# Antibody contacts with an addiction module antidote protein

Target, the addiction module antidote protein: MTTKTTLFDAADYLDTPERQVAYITAALKSGDADFVRDALGLVARARGMADIAKKAGLNRESLYKALGETGNPEFGTVMRIVNALGLTLSARQAPSGPAPKRRRTA

Starting antibody Fv: VH: EVQLVQSGAEVKKPGSSVKVSCKASGYTFTGYLYSWVRQAPGQGLEWMGVIKPSDGATNYAQKFQGRVTITADESTSTAYMELSSLRSEDTAVYYCARLNPKYFLAFDYWGQGTLVTVSS VL: NFMLTQPHSVSESPGKTVTISCTRSSGSISRSYVQWYQQRPGSAPTTVIYENSKRPSGVPDRFSGSIDSSSNSASLTISGLKTEDEADYYCQSVDLSLDIVVFGGGTKLTVL

The two are predicted to dock like this:
């Protein structure tokens, strides 16, 4: 699969670090691994695939394959890409909803 | 002042074609994308297609593939929509709308609409 | 591609608050931004919310937008309802994989 780049390329919209971080954050909060992969791919394209590949220790073809629609990169590769984007990951407790059923772990 | 001004209402016979214009003013035409959206009487908004004037790329909703052609003339800052093989079901108000790529493709300005009536 | 589903109609009294939902059928609602348009009878649509929750200049702050990943939906909330808010409301997003624009079916808001 090749990345679409002609009409509705979200990479053109992700033109500030703030927008890029917000988009990756939304993907991470979704819990959808395919969305996280796709978001990393869009931000990498917005910043320049050749530069990000170099910083991640990958050739450009490998980066395209890892972040492509059918890509399933190893977690080590994901972390190299995250670091190449100048980002760090942190964890937070997921919020509890105001559902009628309270947490059962007490 | 950003404006999108469309051509006037049209009455057409089944089987004919219509071409609606959308003239942009008040900004740089090629910095945006342009969509056509129609609305049949009493119904919702129906997206037809989009053009990127800077490189001429288009995409159309599958329903209109083969019948719709969207074009742009940079020298006149005008987008066009042509719909062929008209049927009575094509009676609608046709809107042009500007897609702002900086707002993740929100429509930020709409033309006034062009009523196209298809009747025998 | 995905669909955006809205209730057919909603109604509420002046001064009250109404919420209009917009549910995405497949793929995460967060993959692309949701916009909201207001259309009064006989008029072209106008933008009341873009990028999920932002208001264009001139739109009152009683209009607000949000998204909810758990229900895979967006919401338009109008507080302090006025009779002038009576209109049709449409949500819109983009399917980035297919380069298409998706509109919700529209919601008629009645203020009684």
């Amino acid at each position: 699969m090749t990345t679409k780049t002609t009409l509705f390329d979200a990479a053109d919209y992700l033109d500030t670090p703030e927008r890029q971080v917000a988009y990756i954050t939304a993907a991470l909060k979704s819990g959808d691994a395919d969305f996280v992969r796709d978001a990393l791919g869009l931000v990498a394209r917005a910043r320049g695939m050749a530069d990000i590949a170099k910083k991640a220790g990958l050739n450009r073809e490998s980066l395209y394959k890892a972040l492509g629609e059918t890509g399933n990169p190893e977690f080590g590769t994901v972390m190299r890409i995250v670091n190449a984007l100048g980002l760090t990951l942190s964890a937070r407790q997921a919020p509890s909803g105001p559902a009628p059923k309270r947490r059962r772990t007490a | 002042e950003v404006q999108l001004v469309q051509s006037g209402a049209e009455v057409k016979k089944p089987g004919s074609s219509v071409k609606v214009s959308c003239k942009a003013s008040g900004y740089t035409f090629t910095g945006y994308l342009y969509s056509w959206v129609r609305q049949a009487p009493g119904q919702g908004l129906e997206w037809m297609g989009v053009i990127k004037p800077s490189d001429g790329a288009t995409n159309y909703a599958q329903k209109f593939q083969g019948r719709v052609t969207i074009t742009a003339d940079e020298s006149t800052s005008t987008a066009y929509m042509e719909l062929s093989s008209l049927r009575s079901e094509d009676t609608a108000v046709y809107y042009c709308a500007r897609l702002n790529p900086k707002y993740f493709l929100a429509f930020d300005y709409w033309g006034q609409g062009t009523l196209v009536t298809v009747s025998s | 591609n995905f669909m955006l589903t809205q209730p057919h109609s909603v109604s509420e009294s002046p001064g009250k608050t109404v919420t209009i939902s917009c549910t995405r059928s497949s793929g995460s609602i967060s993959r692309s931004y949701v916009q909201w348009y207001q259309q009064r009878p006989g008029s072209a649509p106008t933008t009341v919310i873009y990028e999920n929750s932002k208001r264009p200049s001139g739109v009152p702050d009683r209009f607000s937008g949000s998204i909810d990943s758990s229900s895979n939906s967006a919401s338009l909330t109008i507080s302090g309802l006025k009779t002038e808010d009576e209109a049709d409301y449409y949500c819109q997003s983009v399917d980035l994989s297919l380069d298409i624009v998706v509109f919700g079916g529209g919601t008629k808001l009645t203020v009684l």

Residues are numbered sequentially along each chain, not by an antibody convention. In the starting complex, hydrophobic side chains from both antibody chains surrounded target Phe8, while CDR-H2 lay against target Leu7. CDR-H3 met target Tyr13, CDR-L2 formed a salt bridge with target Arg19, and CDR-L1 reached the target's helical residues Tyr23, Phe35 and Asp38. All structures and effects came from computing and comparing predicted complexes, and none was measured.

## Target Leu7 and Tyr13

The first mutant had leucine in place of heavy-chain Lys52 and lysine in place of heavy-chain Ala57, both of which had touched target Leu7. It was predicted to bind worse than the starting design, which remained the current lead. Both new residues still met Leu7, so the contacts did not explain the loss.

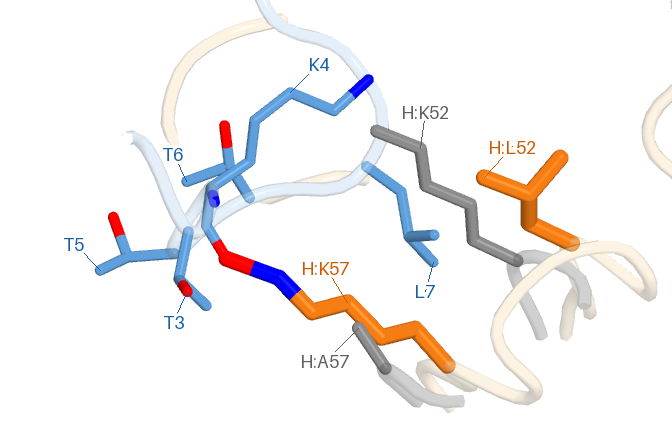
Leucine and lysine in place of heavy-chain Lys52 and Ala57 near target Leu7, with old side chains gray, new ones orange and target residues blue. Dashes in these pictures mark polar contacts in a single prediction; the text counts only contacts that most of the models share.

Next came lysine in place of heavy-chain Tyr103, which grazed target Arg19, and phenylalanine in place of light-chain Tyr33, which had no consistent contact. The modelled interaction was essentially unchanged, and neither change was kept. The phenylalanine rested on target Tyr13, while the lysine only brushed it.

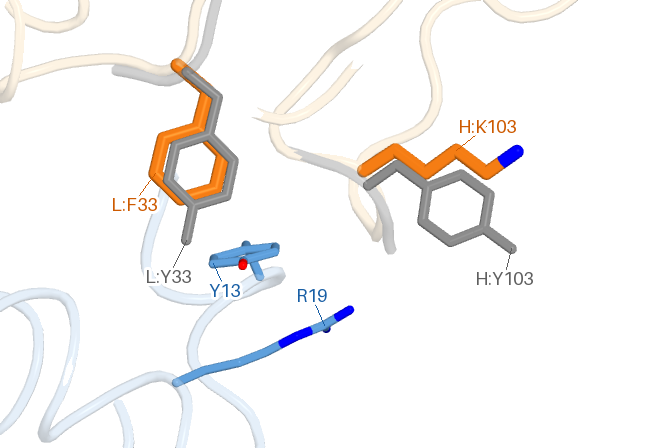
Phenylalanine in place of light-chain Tyr33 and lysine in place of heavy-chain Tyr103, near target Tyr13 and Arg19.

Isoleucine in place of that same light-chain Tyr33, tried alone, weakened the modelled interaction. It reached target Tyr13, but light-chain Ser28 left target Phe35 and light-chain Arg31 lost its backbone hydrogen bond to target Tyr23. An aromatic ring here may support CDR-L1 better than a branched side chain.

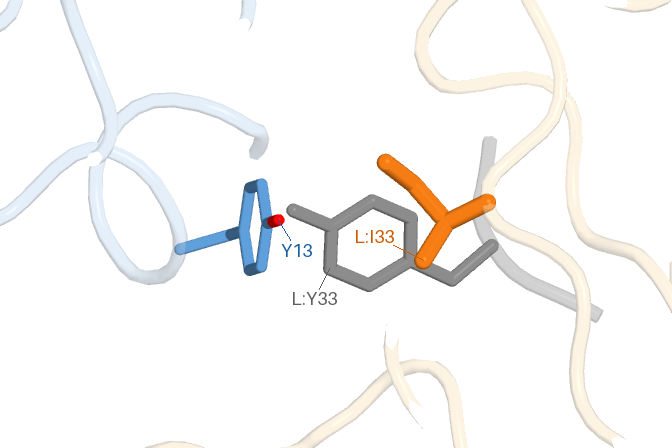
Isoleucine in place of light-chain Tyr33, beside target Tyr13.

## The target's Phe35 patch and Thr5–Phe8 segment

One mutant combined leucine in place of light-chain Arg31 with tryptophan in place of light-chain Val101. The arginine had engaged target Tyr23, Phe35 and Asp38, and the valine target Phe8. Predicted binding was far worse, and the complex could not be placed reliably. Removing the salt bridge to Asp38 or crowding Phe8 could each have been responsible.

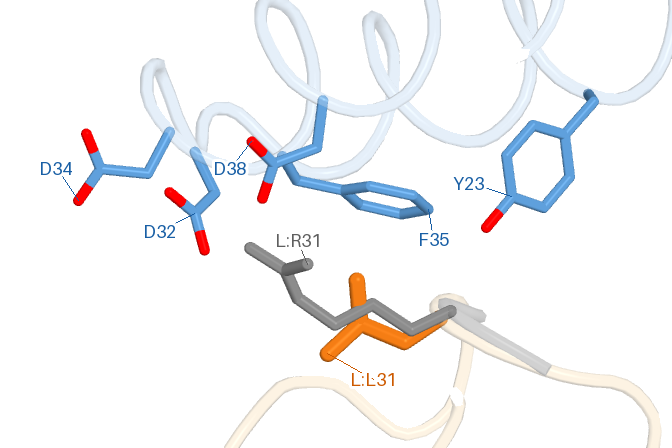
Leucine in place of light-chain Arg31, overlaid on the earlier pose near target Tyr23, Phe35 and Asp38.

Glutamate in place of heavy-chain Ala57, against target Leu7, was paired with leucine in place of light-chain Ile100, at the fringe of target Phe8. The mutant was predicted to bind about as well as the current lead and was set aside. Both positions kept their contacts.

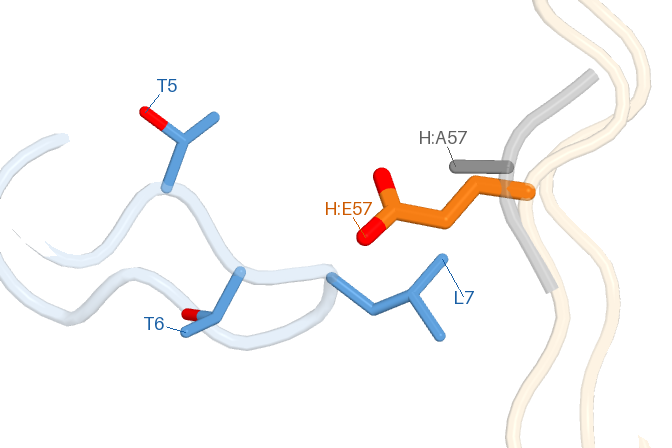
Glutamate in place of heavy-chain Ala57, near target Thr5, Thr6 and Leu7.

Glutamates were then put in place of light-chain Ser30, which touched target Phe35, and light-chain Asp99, which lay along target Leu7 and Phe8 and hydrogen-bonded to the latter's backbone. The modelled interaction got stronger, and this mutant became the current lead. In a shifted pose, Glu30 also reached target Ala26, and Glu99 bonded to the backbone of both Leu7 and Phe8. Longer reach probably helped, although the two changes were not separated.

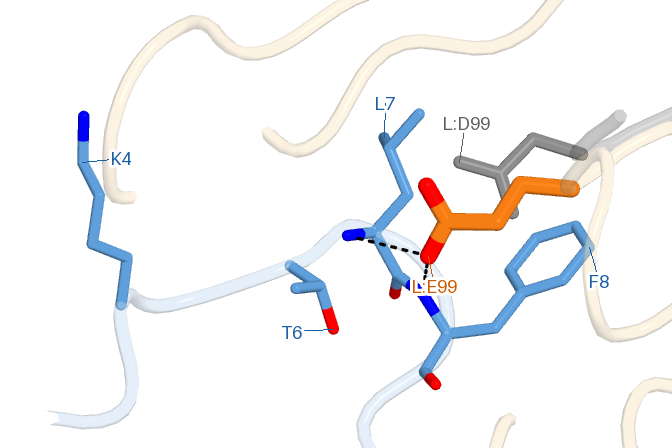
Glutamate in place of light-chain Asp99, beside target Leu7 and Phe8.

The following mutant had threonine in place of heavy-chain Asp55, which skimmed target Thr5, and leucine in place of heavy-chain Phe107, which lacked a stable contact. It was predicted to bind better, and both changes were carried forward. The threonine settled against Thr5, and light-chain Glu99 gained target Thr6. Closer packing may explain the gain, but the leucine, still without a stable contact, could have acted indirectly.

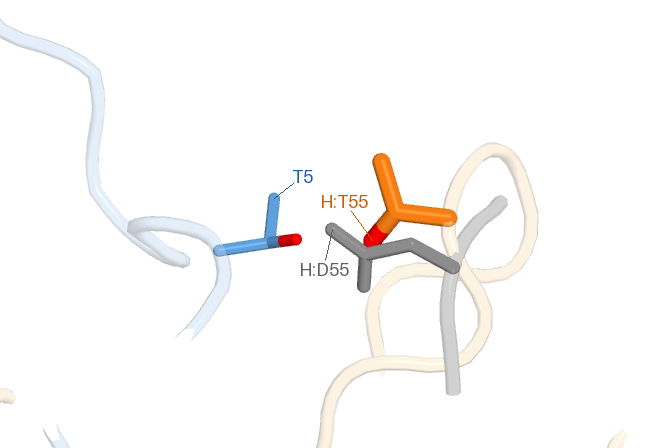
Threonine in place of heavy-chain Asp55, beside target Thr5.

## The pocket around target Phe8

Tyrosine in place of heavy-chain Leu105, a neighbour of target Phe8, was predicted to bind worse than the current lead. The tyrosine kept that contact and added hydrogen bonds to target Asp9 and Asp12, but heavy-chain Pro101 lost Asp12 and light-chain Leu96 lost target Tyr13. The larger, more polar side chain may have disturbed the surrounding packing.

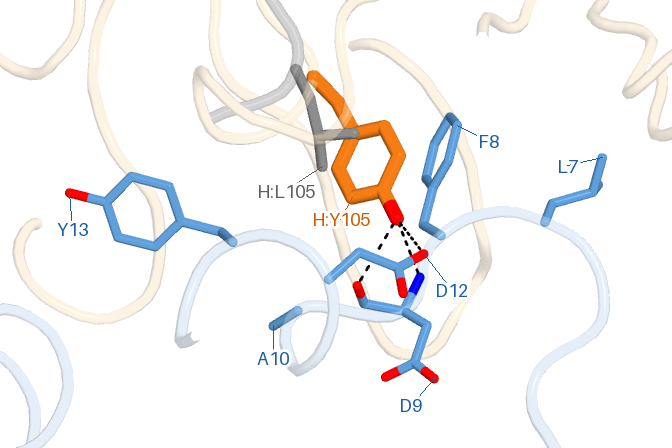
Tyrosine in place of heavy-chain Leu105, near target Phe8, Asp9 and Asp12.

Tyrosine in place of heavy-chain Leu33, which contacted target Leu7 and Phe8, came with glutamine in place of light-chain Arg31, the partner of target Tyr23, Phe35 and Asp38. The modelled interaction got weaker. The tyrosine added hydrogen bonds to the target's backbone and Asp12, while the glutamine kept Tyr23 and Phe35 but lacked the salt bridge. Lost charge pairing or added bulk may have outweighed the new bonds.

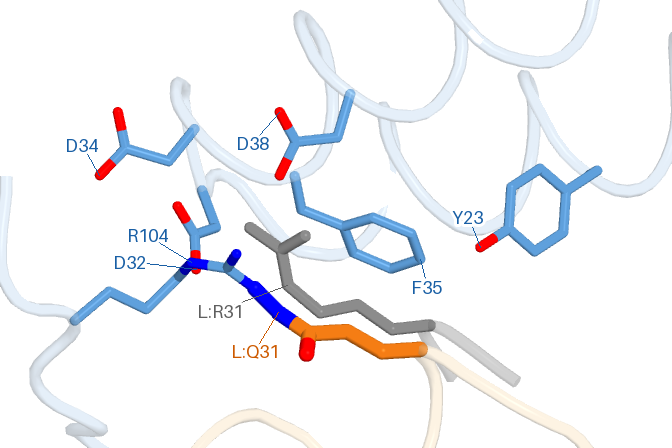
Glutamine in place of light-chain Arg31, near target Tyr23, Phe35 and Asp38.

Another mutant carried phenylalanine in place of light-chain Leu96, which rested on target Tyr13, and valine in place of light-chain Ile100, which grazed target Phe8. It was predicted to bind far worse. The valine stayed peripheral, and the ring spread across target Phe8, Asp9, Ala10 and Tyr13. Heavy-chain Lys102 lost a salt bridge to target Asp15, perhaps because the ring displaced the target loop.

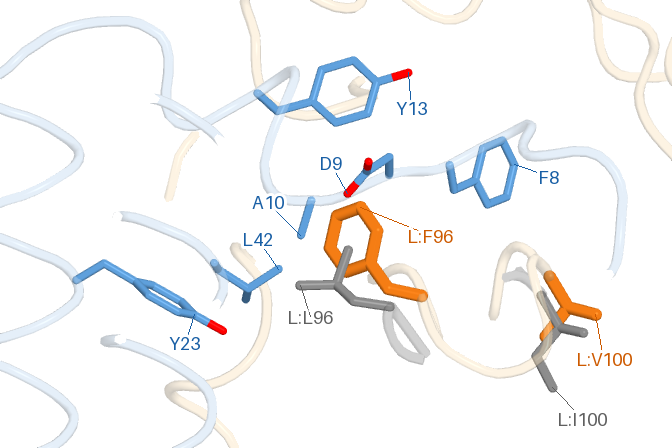
Phenylalanine and valine in place of light-chain Leu96 and Ile100, near target Phe8 and Tyr13.

Isoleucine in place of heavy-chain Pro101, next to target Asp12, was combined with histidine in place of light-chain Glu99, which held the backbone of target Leu7 and Phe8. A much weaker modelled interaction resulted. The isoleucine added target Phe8 and Tyr13, but the histidine lacked the bond to Leu7, and the bridge to target Asp15 broke. Those losses, or the removal of proline's rigidity, may have contributed.

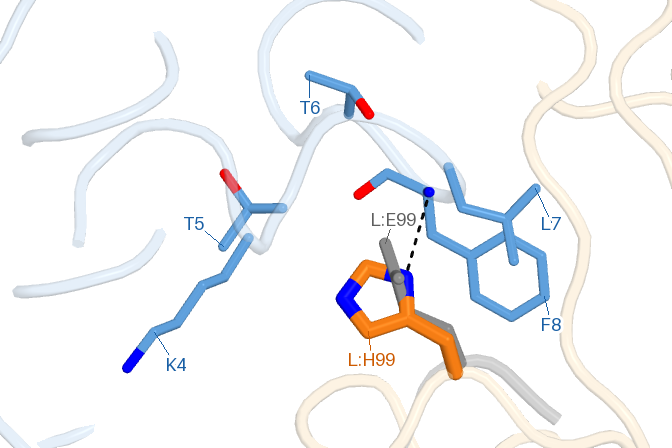
Histidine in place of light-chain Glu99, near target Thr5, Leu7 and Phe8.

With only tyrosine in place of light-chain Leu96, against target Tyr13, the antibody was predicted to bind far worse. The Tyr13 contact survived, and the small shifts elsewhere did not explain so large a drop. Together with the phenylalanine mutant, this suggested that aromatic rings fit poorly here.

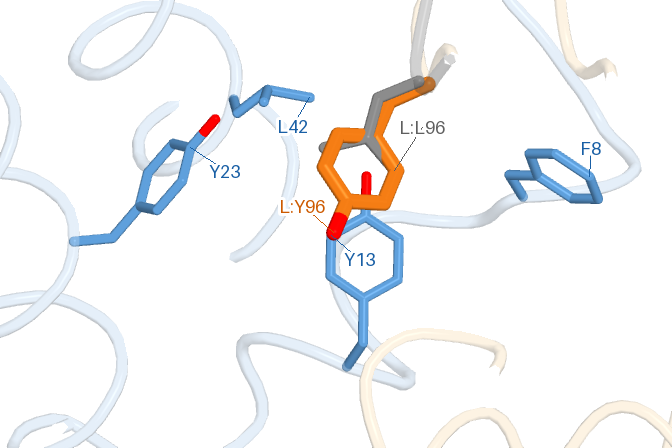
Tyrosine in place of light-chain Leu96, among target Phe8, Tyr13, Tyr23 and Leu42.

## The CDR-L3 rim and CDR-H1

Arginine in place of light-chain Ser97, which had no regular target partner, left predicted binding about level and was not retained. It formed salt bridges with target Asp38 and Glu69, but repulsion from nearby target Arg37 may have offset them.

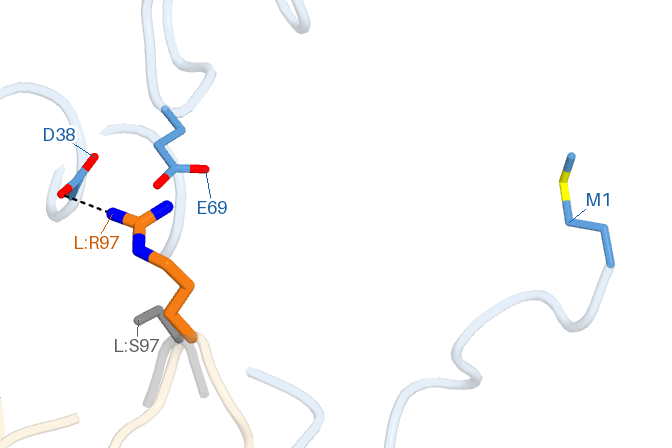
Arginine in place of light-chain Ser97, near target Asp38 and Glu69.

Phenylalanine in place of heavy-chain Leu33, on target Leu7 and Phe8, accompanied tyrosine in place of light-chain Asp95, which brushed Phe8. The modelled interaction became much weaker. The phenylalanine kept the leucine's contacts and the tyrosine found no stable partner, leaving the cause unclear.

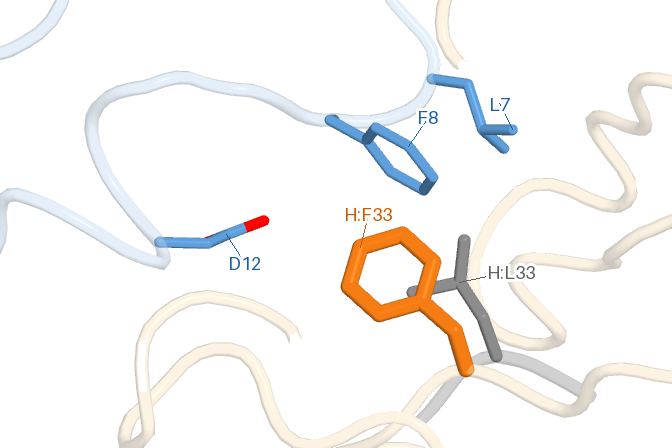
Phenylalanine in place of heavy-chain Leu33, near target Leu7, Phe8 and Asp12.

Glutamate in place of the unengaged light-chain Ser97 made little difference to predicted binding, and the current lead stood. The new acid sat near target Glu69. Tolerance of either charge suggested an exposed position where solvent screens electrostatic effects.

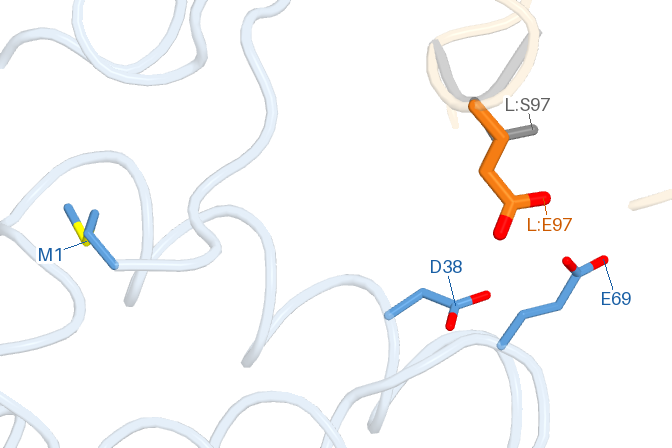
Glutamate in place of light-chain Ser97, near target Asp38 and Glu69.

## The CDR-H3 tip and CDR-L3 base

Arginine in place of heavy-chain Phe104, which lay against target Tyr13, strengthened the modelled interaction, and the mutant became the current lead. The arginine kept Tyr13, touched target Arg19 despite their like charges, and took over the salt bridge to target Asp15 from heavy-chain Lys102. Light-chain Tyr33 also engaged target Tyr13 and Leu14. Arginine probably suited this spot because its long stem can pack while its tip pairs with an acid.

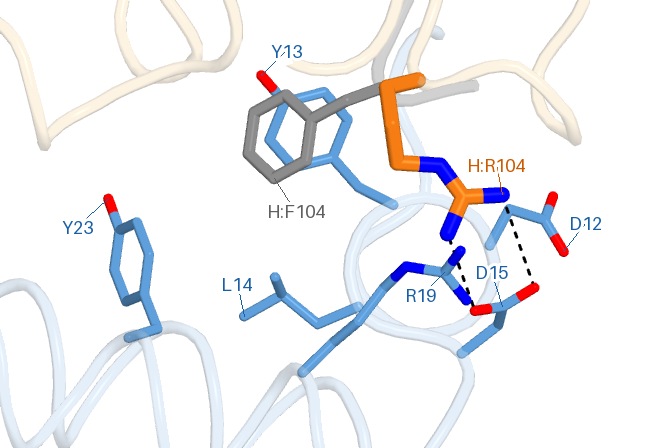
Arginine in place of heavy-chain Phe104, near target Tyr13, Asp15 and Arg19.

Leucine in place of light-chain Ile100 and alanine in place of light-chain Val101 altered two residues that only skimmed target Phe8. This mutant was predicted to bind far worse. Neither new residue held a contact, and nearby packing on target Phe8, Tyr13 and Leu14 thinned. Because the leucine had been tolerated in an earlier pair, loss of the valine's support was the likelier cause.

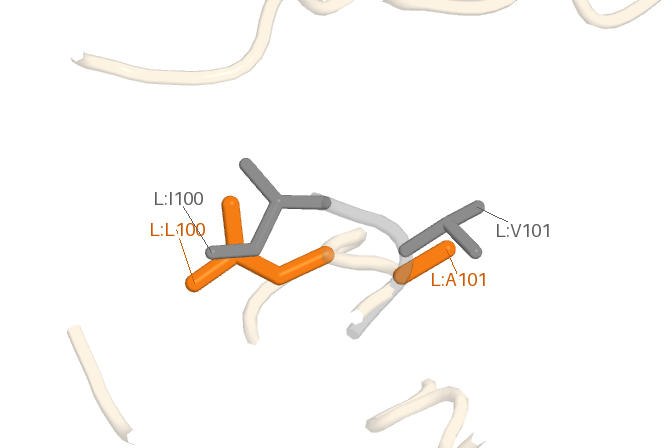
Leucine and alanine in place of light-chain Ile100 and Val101, with the old antibody overlaid on the new pose.

Asparagine in place of heavy-chain Thr58, at the edge of target Leu7, was paired with serine in place of heavy-chain Arg104, which engaged target Tyr13, Asp15 and Arg19. Predicted binding got worse. The asparagine remained marginal, while the serine scarcely reached Tyr13 and formed no salt bridge, making it the more plausible cause.

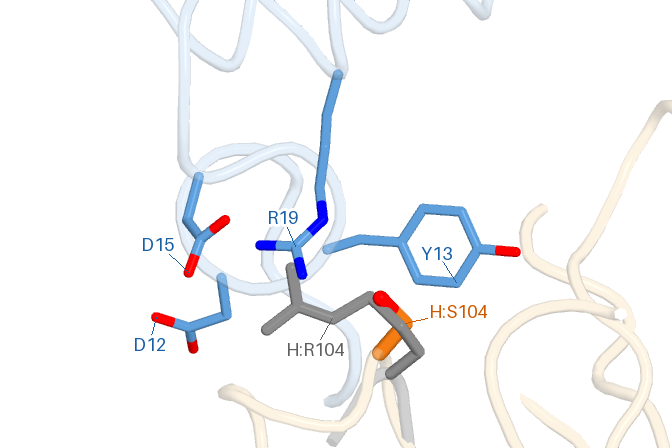
Serine in place of heavy-chain Arg104, near target Tyr13, Asp15 and Arg19.

## The whole interface

The best design carried heavy-chain Thr55, Arg104 and Leu107 with light-chain Glu30 and Glu99. Its complex was modelled with confidence, and it was predicted to bind far better than the starting antibody.

Final sequence: VH: EVQLVQSGAEVKKPGSSVKVSCKASGYTFTGYLYSWVRQAPGQGLEWMGVIKPSTGATNYAQKFQGRVTITADESTSTAYMELSSLRSEDTAVYYCARLNPKYRLALDYWGQGTLVTVSS VL: NFMLTQPHSVSESPGKTVTISCTRSSGSIERSYVQWYQQRPGSAPTTVIYENSKRPSGVPDRFSGSIDSSSNSASLTISGLKTEDEADYYCQSVDLSLEIVVFGGGTKLTVL

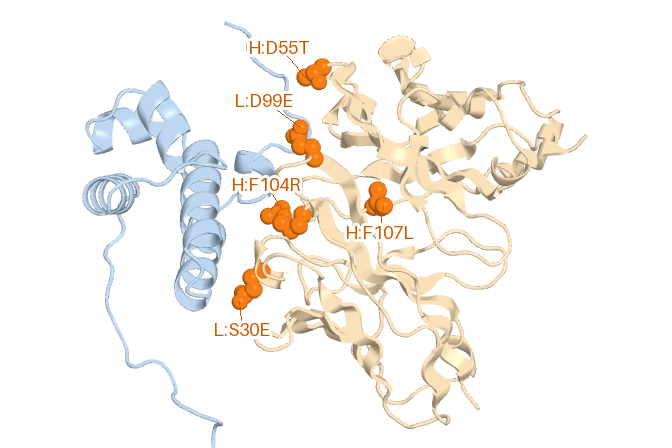
The final complex, with the target pale blue, the antibody pale orange and the changed side chains as orange spheres.

The predictions favor an aliphatic pocket around target Leu7, Phe8 and Tyr13, built from heavy-chain Leu33, Leu99 and Leu105 and light-chain Val94 and Leu96, probably supported by light-chain Val101. Around it they favor long polar side chains: glutamate at light-chain 99 for the target backbone, arginine at heavy-chain 104 for target Tyr13 and Asp15, and arginine at light-chain 31 for target Phe35 and Asp38. Of those three, only heavy-chain 104 was changed alone. Light-chain 33 appears to need an aromatic ring, whereas charge at light-chain 97 offers little.

The predictions disfavor aromatic rings in place of the pocket leucines, most clearly at light-chain 96 and heavy-chain 105, even where the larger residue adds contacts or hydrogen bonds.